Engineer: The target is a DUF3572 domain-containing protein from Alphaproteobacteria.

Target sequence: MKQEQAEVIALQAITFISSEERALHGFLAQSGAGIDDLQSNLTDPAFLAGILDFLLSDESALLVFCEQAEIEPQLIVSARRALPGAENLWDG

Starting minibinder sequence: QLQYFKDLRSILKAIKKRVIQIDKEDPGAIPQEQVDALIEELDALIAEIEIQIKILQKATGVPDNN

Structure prediction before any mutation:
């Protein structure tokens, strides 16, 4: 998967998180980020990786997102691997 | 509640701008149907939110800050 496709999948994830008030507040609380960070960091692949990390850590949100977006959950894992910091996913 | 919708509008507009930018910088990196579908979803959400903002502004008597 190219990094550009992974970034768009992450932007799709932000759209989902932002449209669900509970998910948005959960992400902001977990990350310590503010609303402004969601607007200003969309060009930063490391920030977008953090969005996918949030979904991958919350199975319920991940499954709802994947169902609504018609994306298989394994595609989310592939997208995360195409973004910065993926080395930690190889920890065995 | 009005500030929440204003913040959400700003986030969705920024997302749309970034999606369009990615598609322009590397055409064909993402299936065009996927890009078009996401932009249509974002436009629909933004339009819905603008309606909610106008309703809340009328109910509170607060003028549009735009």
């Amino acid at each position: 998967m190219k990094q550009e496709q992974a970034e768009v999948i992450a932007l799709q994830a932000i759209t989902f998180i932002s449209s669900e008030e509970r998910a948005l507040h959960g992400f902001l609380a977990q990350s310590g980020a503010g609303i402004d960070d969601l607007q200003s960091n969309l060009t930063d692949p490391a920030f977008l990786a953090g969005i996918l990390d949030f979904l991958l850590s919350d199975e319920s949100a991940l499954l709802v997102f994947c169902e609504q977006a018609e994306i298989e959950p394994q595609l989310i894992v592939s997208a995360r691997r195409a973004l910065p910091g993926a080395e930690n996913l190889w920890d065995g | 509640q009005l500030q929440y919708f204003k913040d959400l509008r700003s986030i969705l507009k920024a997302i749309k701008k970034r999606v369009i930018q990615i598609d322009k910088e590397d055409p064909g990196a993402i299936p065009q149907e996927q890009v078009d579908a996401l932009i249509e979803e974002l436009d629909a959400l933004i339009a819905e939110i603008e309606i909610q903002i106008k309703i809340l502004q009328k109910a509170t008597g607060v003028p549009d800050n735009n």

Analyst: All structures and binding changes discussed here are computed predictions, not measurements.

Engineer: The first candidate is S10A. The binder's Ser10, in helix 1, only grazes target Gln39. Is binding worse or better with it?

Analyst: Neither; predicted binding is unchanged. Alanine grazes the same residue, so the hydroxyl seems dispensable. The starting sequence remains the working design.

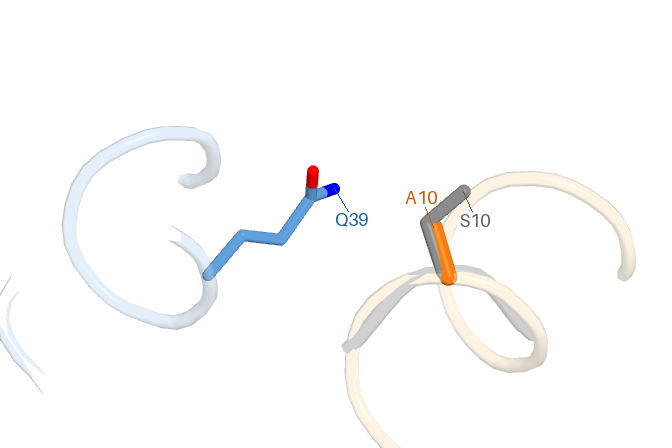
S10A beside target Gln39, with the old side chain in gray, the new one in orange and target residues in blue. Only one of the repeated predictions is pictured each time, with dashes for its possible hydrogen bonds; the text follows the consensus of the predictions, so the two can differ.

Engineer: The binder's Asp7, also in helix 1, rests against target Ile35. How do you rate D7P?

Analyst: Neutral, most likely. Proline hardly reaches Ile35, which suggests that contact contributes little. Proline can also disrupt a helix, but no net penalty is predicted here.

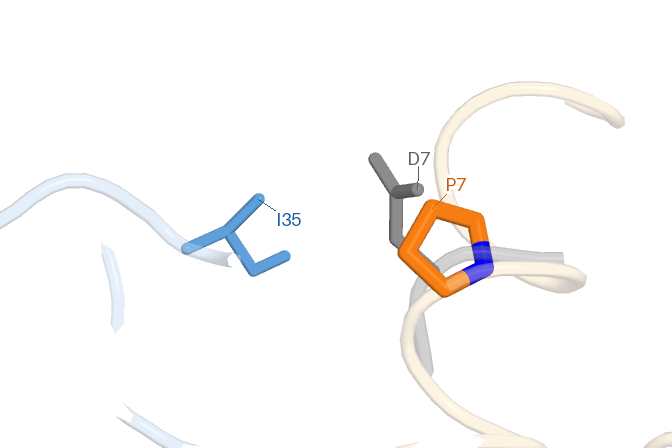
D7P beside target Ile35.

Engineer: In helix 1, binder Arg18 forms a salt bridge with target Glu7, contacts target Leu11, Leu42 and Thr43, and hydrogen-bonds to that Leu42's backbone. Binder Ile22 meets target Glu4 and Val8. Is R18L+I22E an upgrade over the working design?

Analyst: No, it's a predicted sideways move. Leu18 keeps the packing but loses both polar bonds, while Glu22 touches target Val8 and sits near the like-charged Glu7. New contacts from binder Leu38 and Leu45 to target Thr15 and Ser19 may compensate, though the two mutations' effects can't be separated.

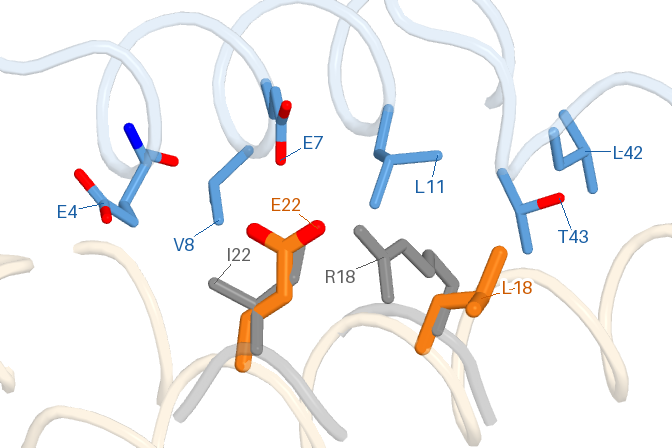
R18L+I22E with target Glu4, Glu7, Val8, Leu11, Leu42 and Thr43.

Engineer: What happens to binding with I22V alone, which shortens the side chain lying against target Glu4 and Val8?

Analyst: It's predicted to stay put. Valine reaches both residues, so isoleucine's extra carbon appears unnecessary.

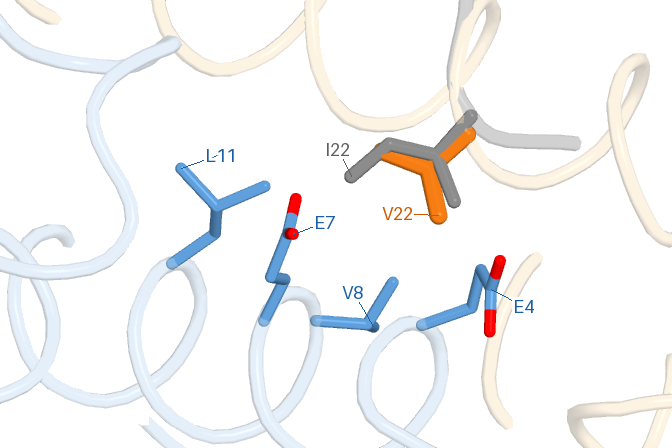
I22V with target Glu4, Glu7, Val8 and Leu11.

Engineer: Binder Ile30, in the loop between helices, contacts target Glu4, Gln5 and Val8. Is binding worse or better with I30Y?

Analyst: Neither, in the predictions. Tyrosine trades target Glu4 for Ile9 and hydrogen-bonds to Gln12. Elsewhere, binder Ser10 replaces Ile11 against target Gln39, and binder Ile22 leaves Glu4. The gains and losses may cancel.

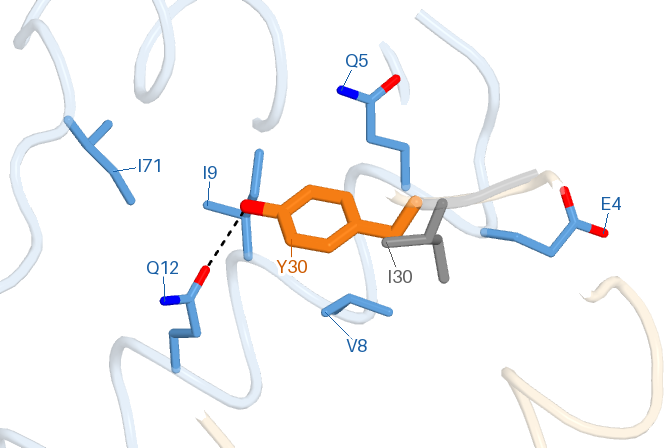
I30Y with target residues including Glu4, Gln5, Val8, Ile9 and Gln12.

Engineer: Rate I30R, which replaces that same isoleucine on target Glu4, Gln5 and Val8.

Analyst: Most likely neutral for modelled binding. Arginine keeps Gln5 and Val8 but forms no salt bridge with Glu4, so its charge seems to go unused. Binder Gln34 gains target Val8 and a hydrogen bond to Gln12, while binder Ile11 loses target Gln39.

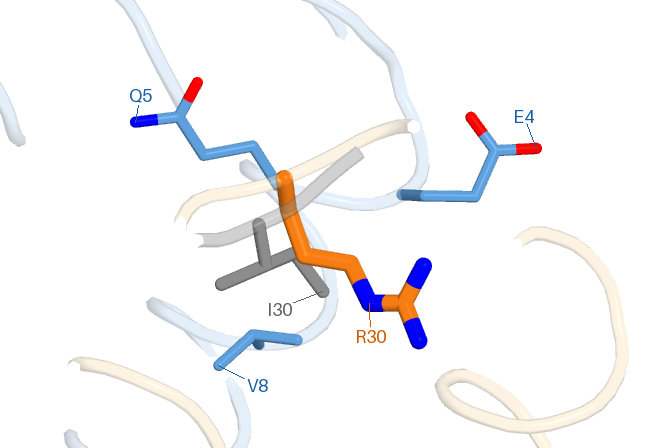
I30R with target Glu4, Gln5 and Val8.

Engineer: Binder Leu45, in helix 2, just brushes target Thr15. Is L45S an upgrade?

Analyst: No, it computes as a sideways move. Serine makes no lasting contact with the target, but there is probably little to lose at so peripheral a position.

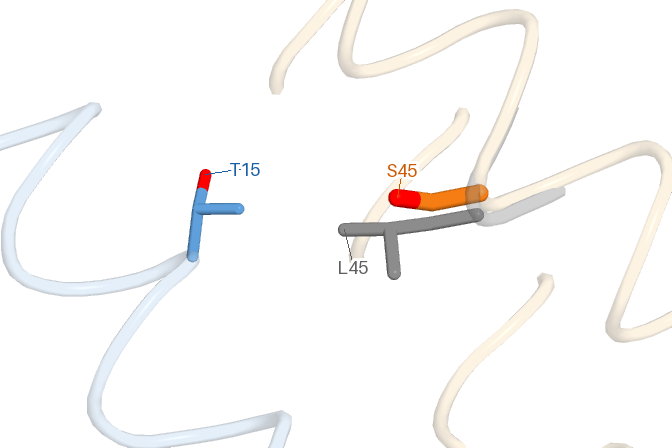
L45S beside target Thr15.

Engineer: Binder Ile15, in helix 1, nestles against target Leu11, Ile14 and Leu42. What happens to binding in the I15K variant?

Analyst: It's predicted to go down. Lysine keeps Leu11 and forms a salt bridge with target Glu7, but leaves Ile14 and Leu42. The binder shifts: its Tyr4 gains contacts, while its Asp7 and Ile11 lose target Ile35 and its Leu8 loses target Ser18. A salt bridge apparently can't repay the loss of hydrophobic packing here.

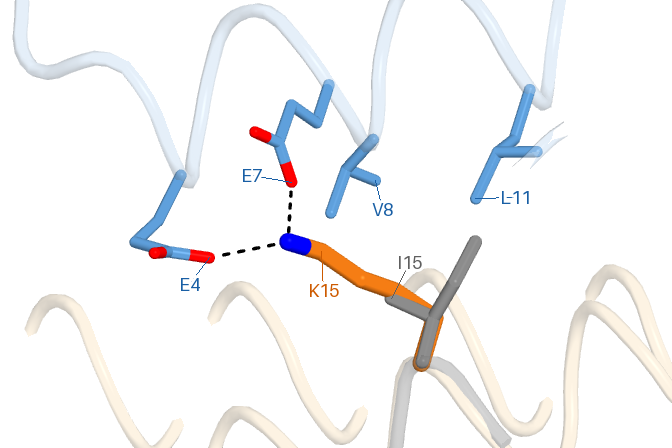
I15K with target Glu4, Glu7, Val8 and Leu11, the old binder superimposed on the new pose.

Engineer: Binder Gln21, in helix 1, makes only glancing contact with target Thr43. Is binding worse or better with Q21H?

Analyst: Neither; the prediction is about the same. Histidine has no stable target contact. The binder's helix 2 picks up target Thr15 and Ser19, and its Arg18 loses packing against target Leu42. Position 21 itself seems to matter little.

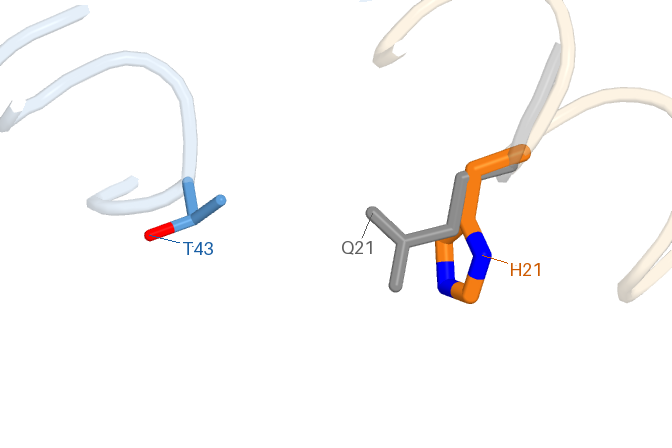
Q21H beside target Thr43.

Engineer: Binder Tyr4, early in helix 1, leans on target Glu21 and Leu24. How would you rate Y4F?

Analyst: Neutral, by the prediction. Phenylalanine keeps Leu24 and exchanges Glu21 for target Ile35, so the ring alone may suffice. Binder Asp7 also comes near the like-charged target Asp36, while binder Leu45 gains target Ser19.

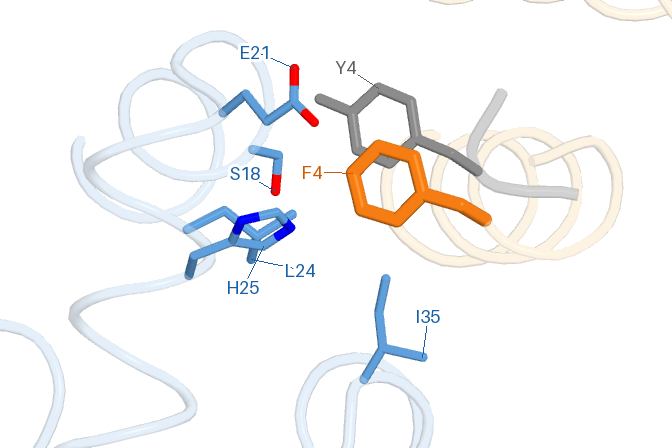
Y4F with target Ser18, Glu21, Leu24, His25 and Ile35.

Engineer: S10T returns to the binder serine that skims target Gln39. Is it an upgrade?

Analyst: No, a sideways move is expected. Threonine settles against Gln39, but binder Ile11 gives up that residue and meets target Leu24. This looks like a redistribution of contacts, and the working design is still the starting sequence.

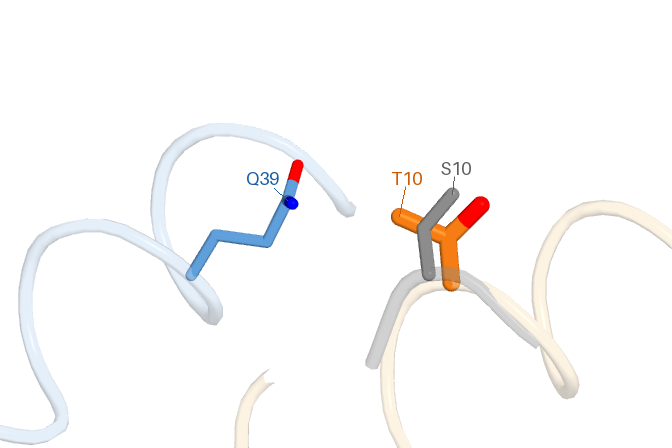
S10T beside target Gln39.

Engineer: What happens to binding with I30V, which trims the loop isoleucine on target Glu4, Gln5 and Val8?

Analyst: It's predicted to go up, and this becomes the working design. Valine keeps all three contacts, and binder Gln34 now hydrogen-bonds to Gln5 and lies against Val8, although binder Ile15 loses target Leu42. The smaller side chain may leave room for Gln34 to settle onto the target.

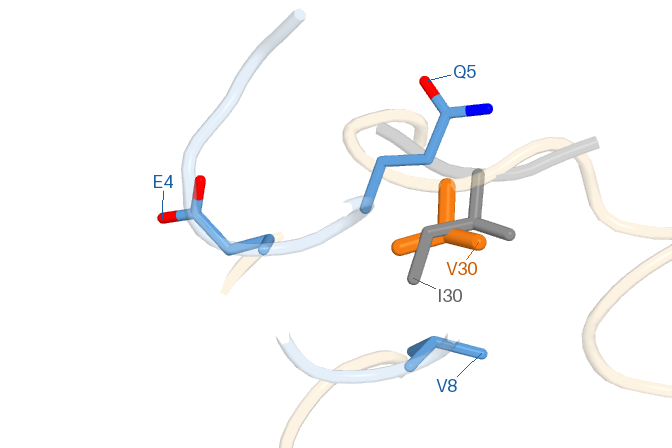
I30V with target Glu4, Gln5 and Val8.

Engineer: Binder Gln1, at the N-terminus, has no regular partner on the target, while Ile22 touches target Glu4 and Val8. Is binding worse or better with Q1A+I22Y?

Analyst: Far worse, as modelled. Ala1 stays out of contact. Tyrosine adds target Leu11 and Glu7, hydrogen-bonding to the latter, but binder Arg18 loses its Glu7 salt bridge and its bond to the target Leu42 backbone. Binder Tyr4 also loses a bond to the target Ser18 backbone. The ring plausibly displaces Arg18, though this candidate doesn't isolate it, and those arginine bonds disappear without a net cost in R18L+I22E. Crowding may matter too.

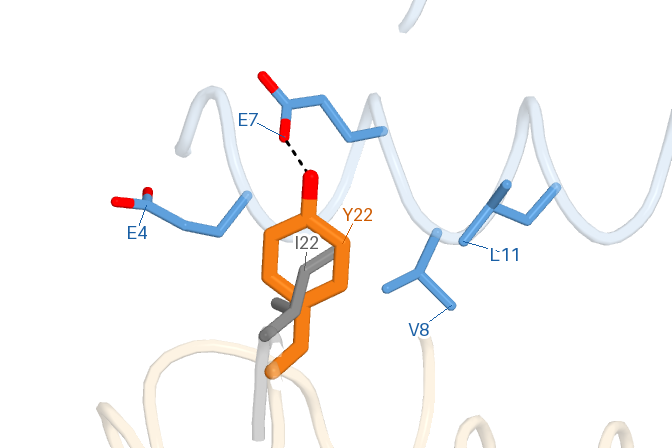
I22Y with target Glu4, Glu7, Val8 and Leu11.

Engineer: In the working design, binder Leu38 on helix 2 contacts target Leu11 and Gln12. Rate L38F.

Analyst: Most likely neutral for predicted binding. Phenylalanine keeps both and adds target Thr15, which the binder's Leu42 loses. The larger ring may simply take over its neighbour's contact.

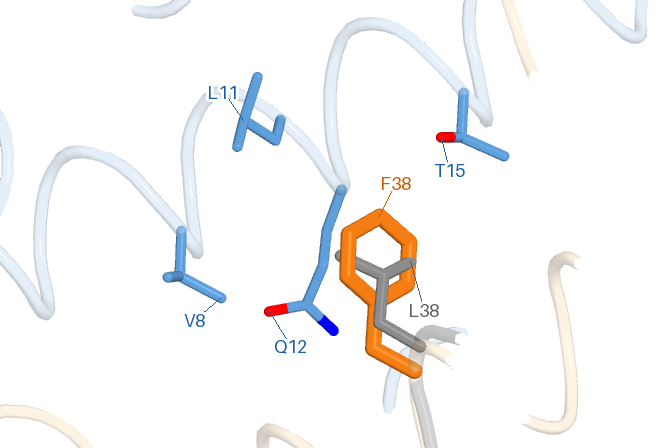
L38F with target Val8, Leu11, Gln12 and Thr15.

Engineer: Q1S replaces the binder's terminal glutamine, which has no lasting target contact. Is it an upgrade?

Analyst: Yes, it's a predicted upgrade, and it joins I30V in the working design. Serine has no lasting contact either, so the contacts don't explain the gain.

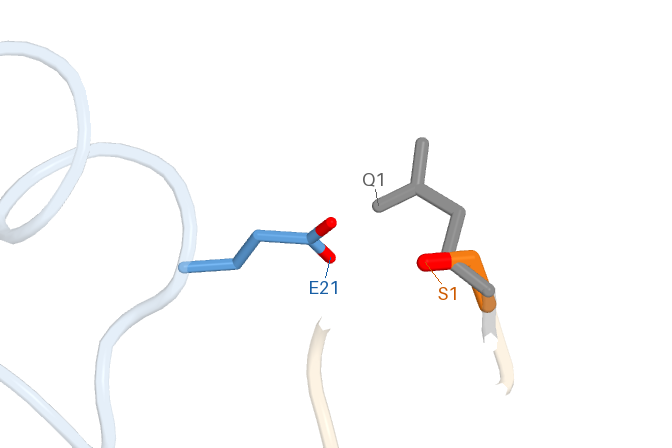
Q1S with target Glu21.

Engineer: Binder Ile15 now lies against target Leu11, Ile14 and Thr15. Binder Asp26, in the loop, touches the like-charged target Glu4. What happens to binding with I15V+D26S?

Analyst: It's expected to rise, and both mutations enter the working design. Valine keeps Leu11 and Ile14, while serine stays against Glu4 and hydrogen-bonds to it. Replacing charge repulsion with a hydrogen bond is a plausible reason, but valine may also fit better, and neither mutation appears alone.

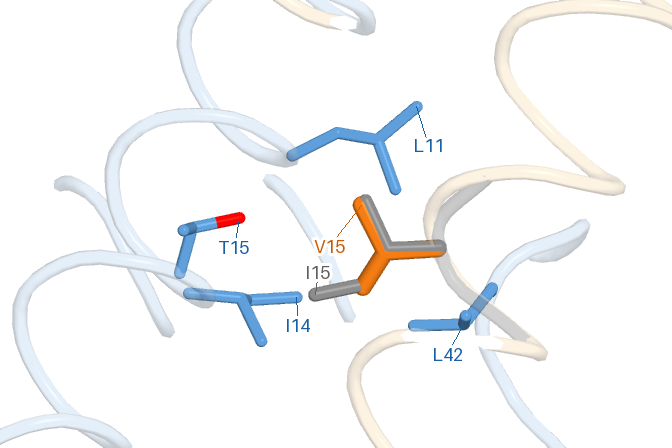
I15V with target Leu11, Ile14, Thr15 and Leu42.

Engineer: Binder Val30 sits on target Glu4, Gln5 and Val8. Is binding worse or better with V30M?

Analyst: Worse, in the prediction, so valine stays. Methionine loses Glu4, binder Pro31 loses Gln5, and binder Gln34 loses both Val8 and its hydrogen bond to Gln5. A longer side chain probably keeps these neighbours from settling, which also fits isoleucine, tyrosine and arginine all falling short of valine.

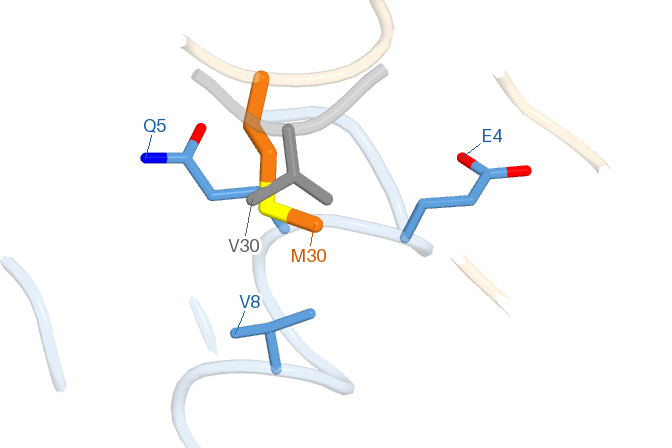
V30M with target Glu4, Gln5 and Val8.

Engineer: Binder Val15 contacts target Leu11 and Ile14. How do you rate V15W?

Analyst: Harmful, most likely, with a large predicted loss. Tryptophan keeps both, reaches target Thr15, Ser18, Leu38 and Leu42, and hydrogen-bonds to that Leu38's backbone. But binder Tyr4 loses its bonds to the backbone of target Ser18 and Ser19, and binder Leu8 comes off Ser18. The bulky ring may act as a wedge, disturbing how the start of helix 1 sits.

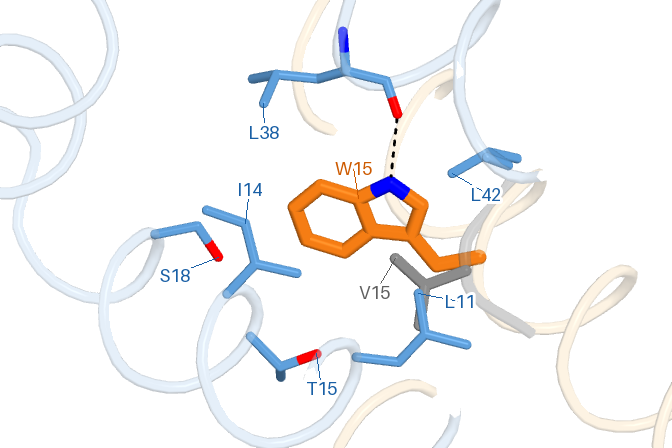
V15W with target Leu11, Ile14, Thr15, Ser18, Leu38 and Leu42.

Engineer: Binder Ile22 still rests on target Glu4 and Val8. Is I22K an upgrade over the working design?

Analyst: No, it's a computed downgrade. Lysine keeps both contacts and adds a salt bridge to target Glu7, yet binder Pro31 and Gln34 lose their hold on target Gln5. Since glutamate is tolerated here in R18L+I22E, that disturbance seems a likelier cause than simply carrying a charge.

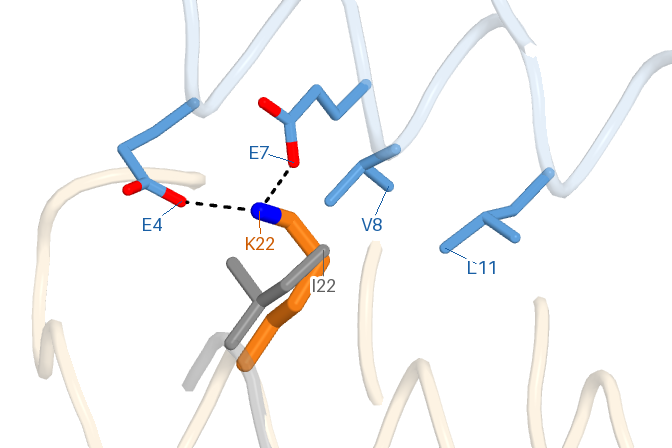
I22K with target Glu4, Glu7, Val8 and Leu11.

Engineer: Which candidate is best overall?

Analyst: The working design carrying Q1S+I15V+D26S+I30V. It is predicted to bind far better than the start, and its interface is modelled with confidence.

Final sequence: SLQYFKDLRSILKAVKKRVIQIDKESPGAVPQEQVDALIEELDALIAEIEIQIKILQKATGVPDNN

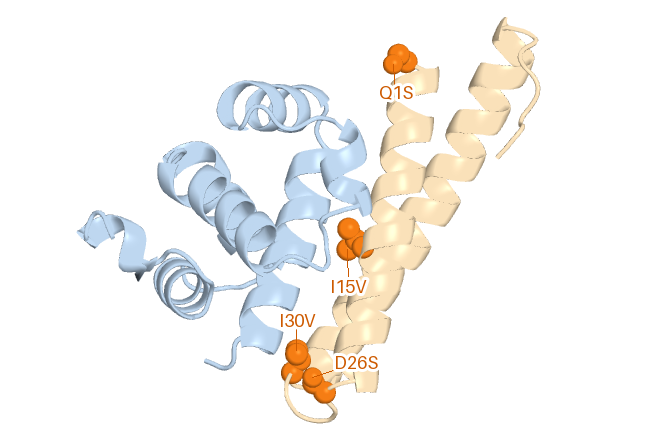
The whole final complex, with the target in pale blue, the binder in pale orange and the side chains that differ from the start as orange spheres.

Engineer: What does this target want from a binder?

Analyst: The predictions favor a closely fitting hydrophobic face on helix 1. Binder Ile11 covers target Ile35 and Leu38, binder Val15 and Val19 meet target Leu11, and binder Ile22 meets target Val8. From helix 2, binder Leu38 and Leu42 add contacts with target Gln12 and Thr15. Binder positions 15 and 22 suit compact, branched side chains such as valine or isoleucine.

In the binder's loop, valine is favored at 30, probably because it lets Pro31 and Gln34 reach target Gln5. A neutral hydrogen-bond donor at 26 appears to suit target Glu4, though that evidence comes paired with I15V. Binder Tyr4 and Arg18 bond to the target's backbone, yet phenylalanine at 4 is tolerated, as is leucine at 18 alongside I22E. Serine is favored at position 1 for no evident structural reason.

The predictions disfavor lysine or tryptophan at binder position 15, lysine and probably tyrosine at 22, and side chains larger than valine at 30. An added salt bridge or a bigger ring tends not to help predicted binding when neighbouring residues lose their own contacts in exchange.